Shaping a minibinder against an oligogalacturonate lyase domain-containing protein

The surface this binder covers is a stretch of beta strands bordered by loops and a short helix. It belongs to an oligogalacturonate lyase domain-containing protein from Enterobacterales, and the sequence shown may be just one domain of it.

Target sequence: MTGSATVHGVANSDCTKLVGIEIAKSDWTPLNDWQIFHDFFHKGPHCRLLRVDLQTGESRRDPRRENWLGHPIYRPFDDNTVAFCHEGPHDLVDARMWMVNEDGSNVRKVKEHAEGESCTHEFWVPNGSALVYVSYLKGEQGRTVYSFNPDTGENRRGNENAGLFAPDE

Starting 81-residue minibinder: PKKPADIILEGLKIAVEDGEDYQDGDVKVSIKKTPFAVIVDIDQKLSDEDAEDGEEWYAQFELPFEDEDALKAMYDKLMSH

A model of the two together, with the target as the first chain:
């Protein structure tokens, strides 16, 4: 797309709201070492989403969770859908990608991981029609691109270009 | 006292207009320019009055932009309301 301003998932499409992660100070530590990173995951840090409305000045916290959270991203053109992650070592996180409504309700997995599966590199298609991600299976060299339709709940295996960006057929 | 959102707005304005960091109390807005991106980080320390369970909390909003024009477009869109 030519000349487009990049909409960043932390901000909604109207650029009036931000979503971020709060973490309890007692759980926070610099994550500059593999052992510290691994220990932090097992500690189960208390995290929650923080919502800021830049027009009203109001902030709102979702319920705190015992999972390490990261990468909150608004669905383009739908303020009522936020994707976020349970962070951690790929082989220890059994469902990385999640979604939640703007009011904090309806927390749900994007994909339940199969045995040995890890999912990463998630991003919203610019028009918001799907969350695209990459699936890896332990012991296999292949990786598979999928798209998740948040309106239908369907995960579709992508053929390289057609399955991810094709018109709805 | 200023709301955190008002400090964020002023920090975004300064990042767009001057390309500089801004901090007021427990809220900091910083800008980092790389060859591939312009990244605005908003860091907030929870004050005692915001601590619902008696704990202190830290929050961060990371706003990566393709370039300075994308950052300005975001700010202009916000201010158009």
């Amino acid at each position: 797309m030519t000349g487009s301003a990049t909409v960043h998932g932390v901000a909604n499409s109207d650029c009036t709201k931000l979503v971020g992660i709060e973490i309890a100070k007692s759980d926070w530590t610099p994550l500059n070492d593999w052992q510290i990173f691994h220990d932090f995951f097992h500690k189960g840090p208390h995290c929650r989403l923080l919502r800021v409305d830049l027009q009203t000045g109001e902030s709102r916290r979702d319920p705190r969770r015992e999972n390490w959270l990261g990468h909150p991203i608004y669905r383009p053109f739908d303020d009522n859908t936020v994707a976020f992650c349970h962070e951690g070592p790929h082989d220890l996180v059994d469902a990385r990608m999640w979604m939640v409504n703007e009011d904090g309700s309806n927390v749900r997995k994007v994909k339940e991981h199969a045995e040995g599966e890890s999912c990463t590199h998630e991003f919203w298609v610019p028009n918001g029609s799907a969350l695209v991600y990459v699936s890896y299976l332990k012991g296999e060299q292949g990786r598979t691109v999928y798209s998740f339709n948040p309106d239908t709940g369907e995960n579709r295996r992508g053929n390289e270009n057609a399955g991810l960006f094709a018109p709805d057929e | 006292p200023k709301k955190p959102a008002d400090i964020i707005l002023e920090g975004l304005k300064i990042a767009v207009e001057d390309g500089e960091d801004y901090q007021d109390g427990d809220v900091k807005v910083s800008i980092k320019k790389t060859p591939f991106a312009v990244i605005v980080d908003i860091d907030q320390k929870l004050s005692d009055e915001d601590a619902e369970d008696g704990e202190e909390w830290y929050a961060q909003f990371e706003l990566p932009f393709e370039d300075e024009d994308a950052l300005k477009a975001m700010y202009d869109k916000l201010m158009s309301h």

The structures and binding effects described here, however plausible, are computed and have not been measured.

In the starting design, the binder's fourth strand forms backbone hydrogen bonds with target I21, I23 and K25. Its first helix lies against target L54 and G57, and its second helix meets the target loop from S13 to T16.

The first candidate, M74F, is flagged for a possible gain in predicted affinity. In the binder's second helix, methionine touches target C15, whereas phenylalanine also reaches H8 and A11. The broad ring probably covers this patch better, although binder Q60 loses its backbone hydrogen bond to target I21. M74F is carried forward.

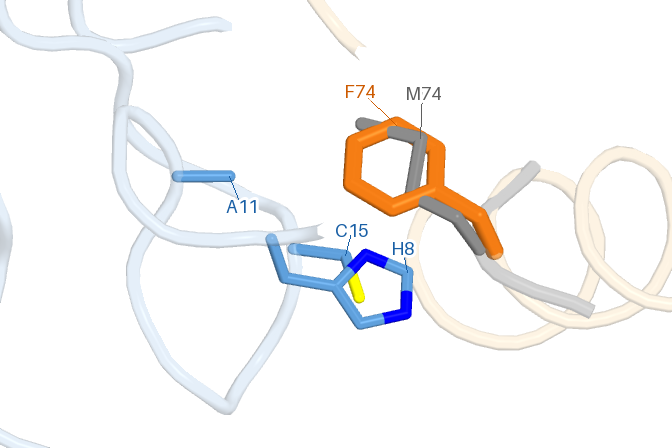
M74F beside target H8, A11 and C15, with the old side chain gray, the new one orange and target residues blue. Here and below, any dashes link polar atoms that lie close in one sampled model; the text counts only contacts that most of the models share.

Our model estimates that Q44M+F61N+L63V greatly diminishes binding. Beforehand, F61 on the binder's fourth strand rests on target L18, V19, G20, L50 and V52, nearby L63 meets target V10 and L18, and Q44 on the third strand grazes target L50 and V52. Afterward, the binder cannot be placed reliably. Lost nonpolar contact is a likely cause, but this candidate cannot apportion the blame, and it is dropped.

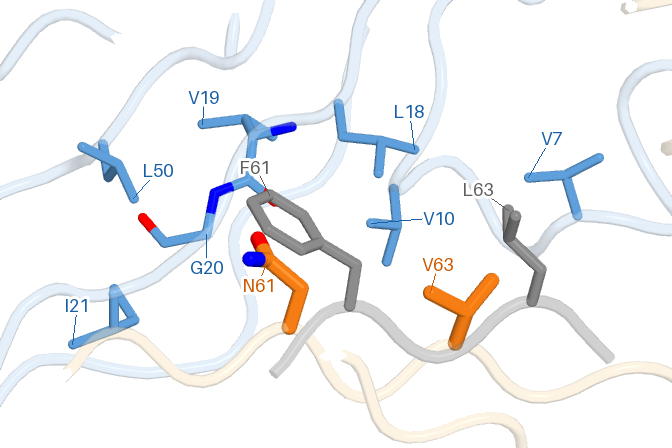
F61N and L63V with target residues including V10, L18, V19 and L50.

The binder bearing A5F+L12G+E62W is predicted to fall far below the best design so far. Originally, binder A5 sits against target G57, while L12 and E62 only brush target L54 and V10, respectively. The variant has no dependable pose and is set aside. Phenylalanine may crowd the interface and glycine may loosen the first helix, though neither effect is isolated.

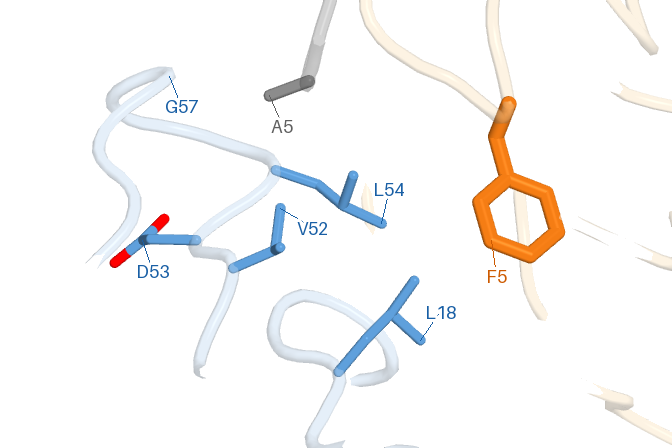
A5F laid onto the earlier design's pose, near target V52, L54 and G57.

Variant F74V gives a large predicted loss of affinity. Valine keeps target C15 and picks up V7 but gives up H8 and A11, and binder K77 loses its hydrogen bond to the backbone of target S13. A short, branched side chain probably covers this loop poorly, and it also suits a helix less well than methionine or phenylalanine. F74 stays.

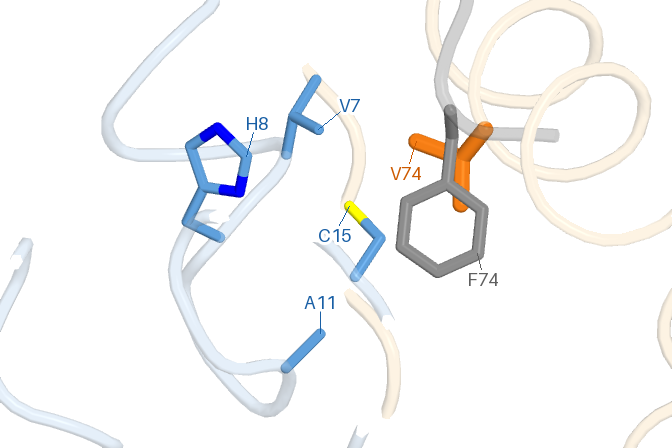
F74V with target V7, H8, A11 and C15.

F61N alone is flagged for a possible large loss in predicted affinity. A small polar amide replaces the ring lying on the target patch around L18, L50 and V52, and no reliable complex emerges. The patch appears to need a hydrophobic partner, and this swap could by itself explain the result for Q44M+F61N+L63V. F61 is retained.

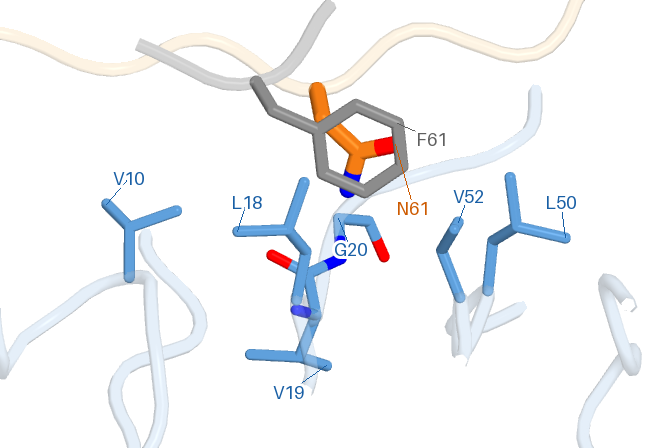
F61N among target L18, V19, G20, L50 and V52.

By our model's estimate, E55L+Y58D+F65W sharply weakens binding. On the binder's fourth strand, E55 touches target A24 and hydrogen bonds to S26, a bond that a leucine side chain cannot make. Binder D58 keeps the backbone bond to target I23 and touches K25, while W65 meets target H8 as phenylalanine did. Contacts with target D14, T16 and E22 also lapse elsewhere, so no single cause stands out. None of these swaps is kept.

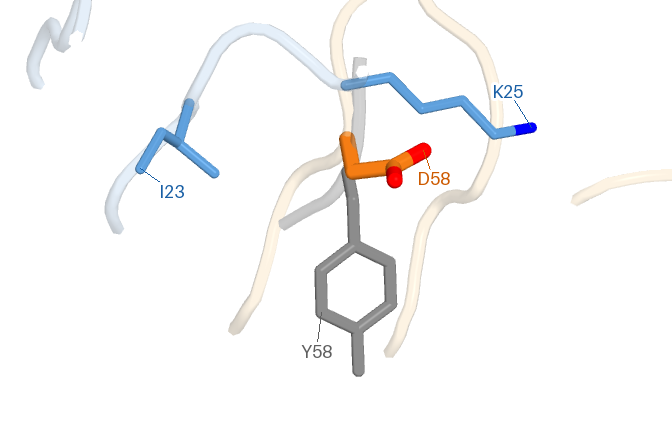
Y58D beside target I23 and K25.

The binder bearing E62I+P64D+L78Y is expected to do much worse than the best design so far. Binder L78, in the second helix, nestles among target C15, T16 and L54, but tyrosine retains only L54. Binder position 62 remains marginal, and D64 gains a backbone hydrogen bond to target H8. Poorer packing at position 78 may outweigh that gain, although the swaps are not separated. The candidate is discarded.

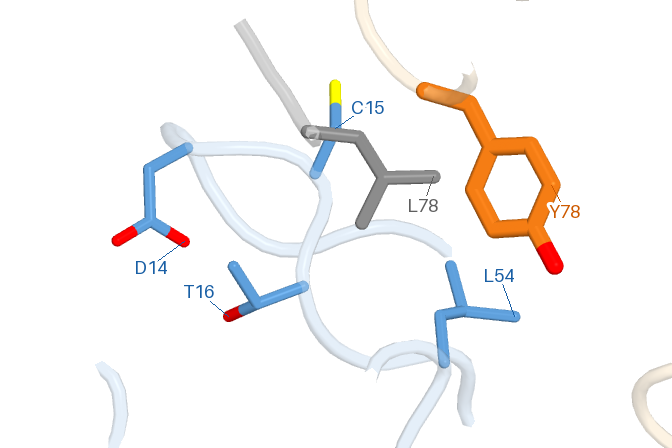
L78Y with target D14, C15, T16 and L54.

Variant P4L yields a predicted affinity gain. Proline in the binder's first helix has no lasting contact with the target, whereas leucine reaches target V52. Binder I8 also gains target L18, and Q60 recovers its backbone bond to target I21. Leucine plausibly extends the hydrophobic interface, and P4L joins M74F in the best design so far.

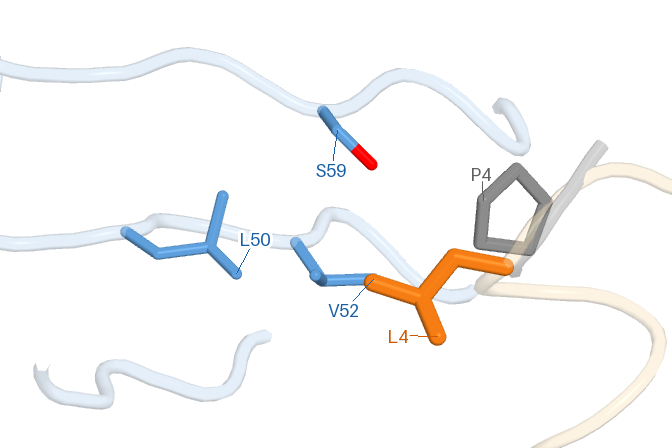
P4L near target L50, V52 and S59.

The prediction flags A59D+P64R+L78R for a possible large affinity loss. Binder A59 rests on target E22, so aspartate there brings like charges together, even as it forms a salt bridge with target R61. Binder R78 keeps target L54 and hydrogen bonds to its backbone but loses C15, while binder position 64 stays peripheral. Repulsion and lost packing may both contribute, and the swaps are left behind.

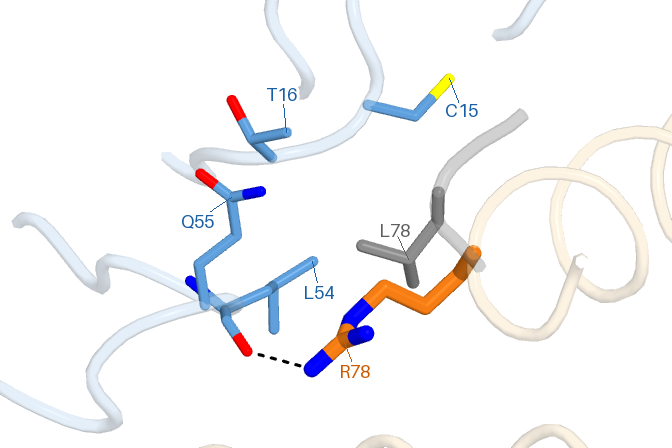
L78R with target C15, T16, L54 and Q55.

Our model estimates that E55N leaves binding about the same. Asparagine gives up glutamate's contact with target A24 but preserves the hydrogen bond to S26. This suggests that the binder does not need a negative charge here. With no clear gain, E55 remains.

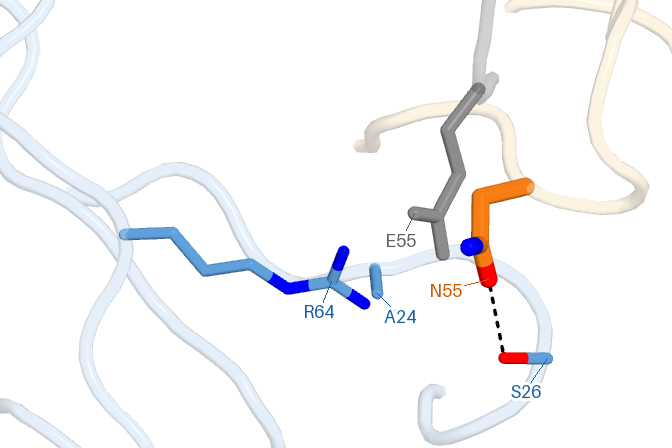
E55N near target A24, S26 and R64.

The binder bearing A5M is predicted to trail the best design so far by a wide margin. Methionine touches target L54 and G57 just as alanine does, but the binder shifts: its L4 leaves target V52, and its I8 and K9 precursor, L9, leave target L54. The first helix probably lies too close to the target to accept a large side chain here, which also fits the candidate containing A5F. Alanine stays.

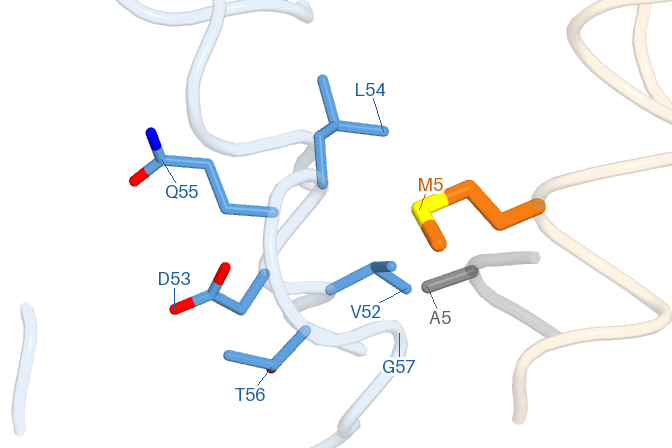
A5M against the target segment from V52 to G57.

Variant K3M brings a predicted loss of affinity. Either side chain at this binder loop position touches target G57, but only lysine forms a salt bridge with target E58. Losing that charge pair is the likely cost, and K3 is kept.

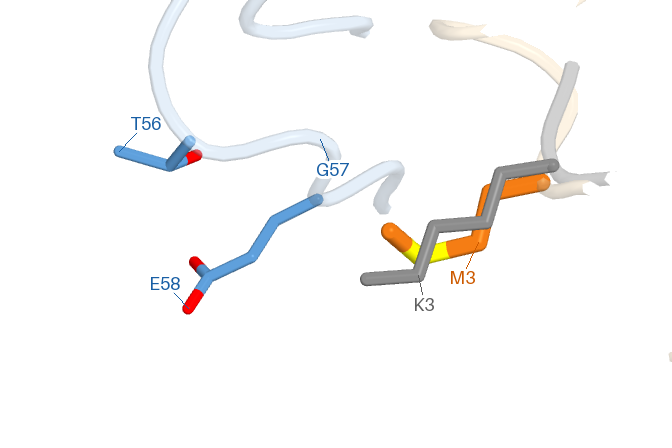
K3M with target T56, G57 and E58.

F61Y draws a flag for a possible large drop in predicted affinity. Tyrosine touches the same target residues as phenylalanine, namely L18, V19, G20, L50 and V52, while binder L9 loses target L54. These contacts hardly explain so large a drop. One possibility is that the added hydroxyl is buried without room or a hydrogen-bonding partner. F61 again stays.

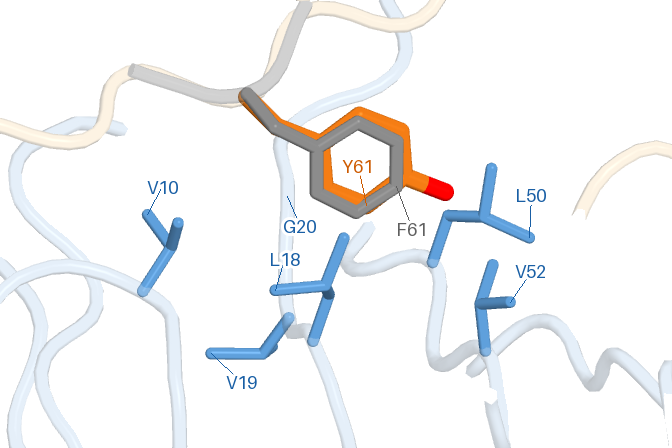
F61Y among target L18, V19, G20, L50 and V52.

Our model estimates that L9K+Q60L+D69E boosts binding. Binder K9 still touches target L54 and adds a hydrogen bond to its backbone. Binder L60 keeps the backbone bond to target I21 and now lies against E22 and L50, while binder position 69 makes no stable contact before or after. Elsewhere, binder D43 gains a salt bridge to target K25, and binder Q44 a hydrogen bond to target R61. The credit cannot be divided, and all three swaps are carried forward.

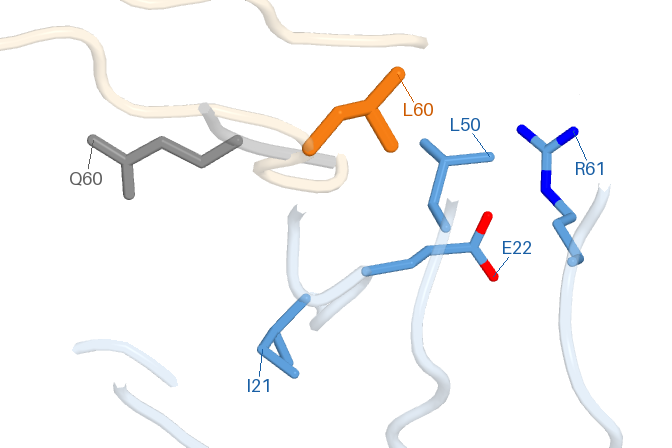
Q60L with target I21, E22, L50 and R61.

The binder bearing L60H+F61T+F74L is predicted to underperform the best design so far. The pose shifts, and binder H60 bonds to the backbone of target I23 instead of I21, touching W28 in place of E22 and L50. Binder T61 reaches only target G20 and I21, and L74 keeps target C15 but loses A11. The strand seems to slide into a different pairing that only partly makes up for lost hydrophobic contact. These swaps are not adopted.

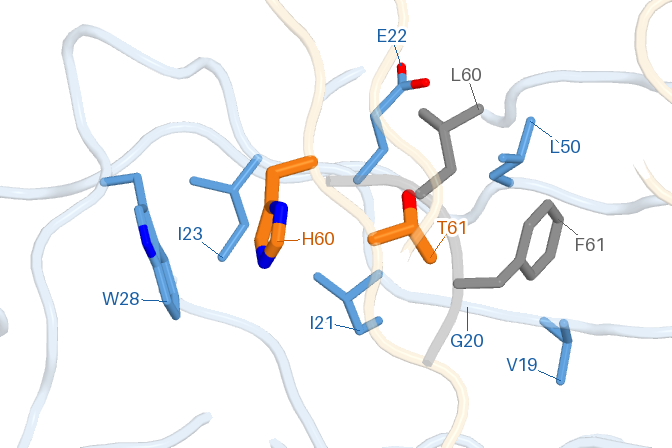
F61T and L60H with target residues including G20, I21, I23, W28 and L50.

Variant K9A+D48I+P64L comes out about even in predicted affinity. Alanine loses lysine's hydrogen bond and only skims target L54, while binder positions 48 and 64 have no persistent contact in either form. Binder L78 and H81 gain contacts with target T16 and D14, respectively. The lysine's bond may therefore be dispensable, or its loss may be offset. The best design so far is unchanged.

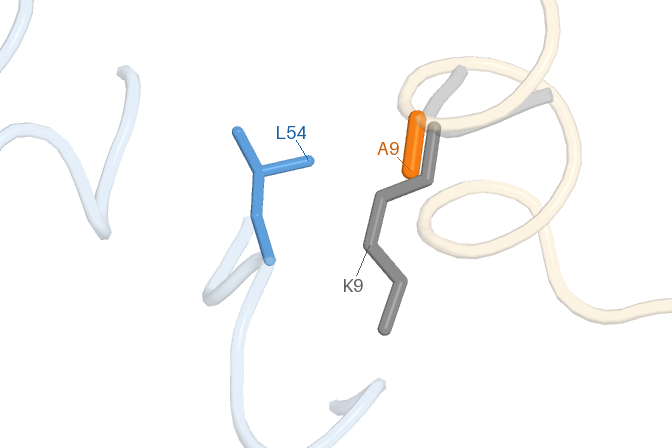
K9A beside target L54.

The best design overall carries P4L+L9K+Q60L+D69E+M74F. It is predicted to bind far better than the starting design, and its interface is modelled with confidence.

Final sequence: PKKLADIIKEGLKIAVEDGEDYQDGDVKVSIKKTPFAVIVDIDQKLSDEDAEDGEEWYALFELPFEDEEALKAFYDKLMSH

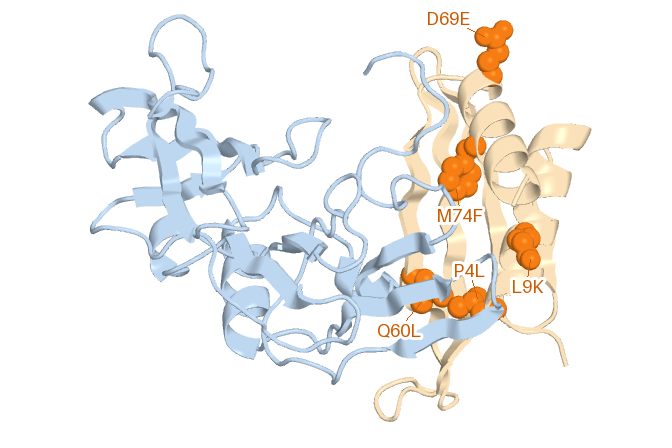
The whole final complex, with the target pale blue, the binder pale orange and side chains that differ from the start as orange spheres.

For this target, the predictions favor a binder strand paired with the backbone of target I21, I23 and K25, with well-fitted hydrophobic side chains alongside. The clearest preferences are phenylalanine at binder position 61 over target L18, L50 and V52, phenylalanine at 74 against target A11 and C15, and leucine at 4 on target V52. They also favor a small alanine at binder position 5 and a positive lysine at 3, facing target E58. Leucines at binder positions 60 and 78 look useful too, though that evidence comes only from combined swaps, and position 55 accepts either glutamate or asparagine as a partner for target S26.

The predictions argue against a polar group at binder position 61, even tyrosine's hydroxyl, against a short side chain such as valine at 74, against bulk at 5, and against removing the charge at 3. More tentatively, they discourage placing an acidic side chain next to target E22.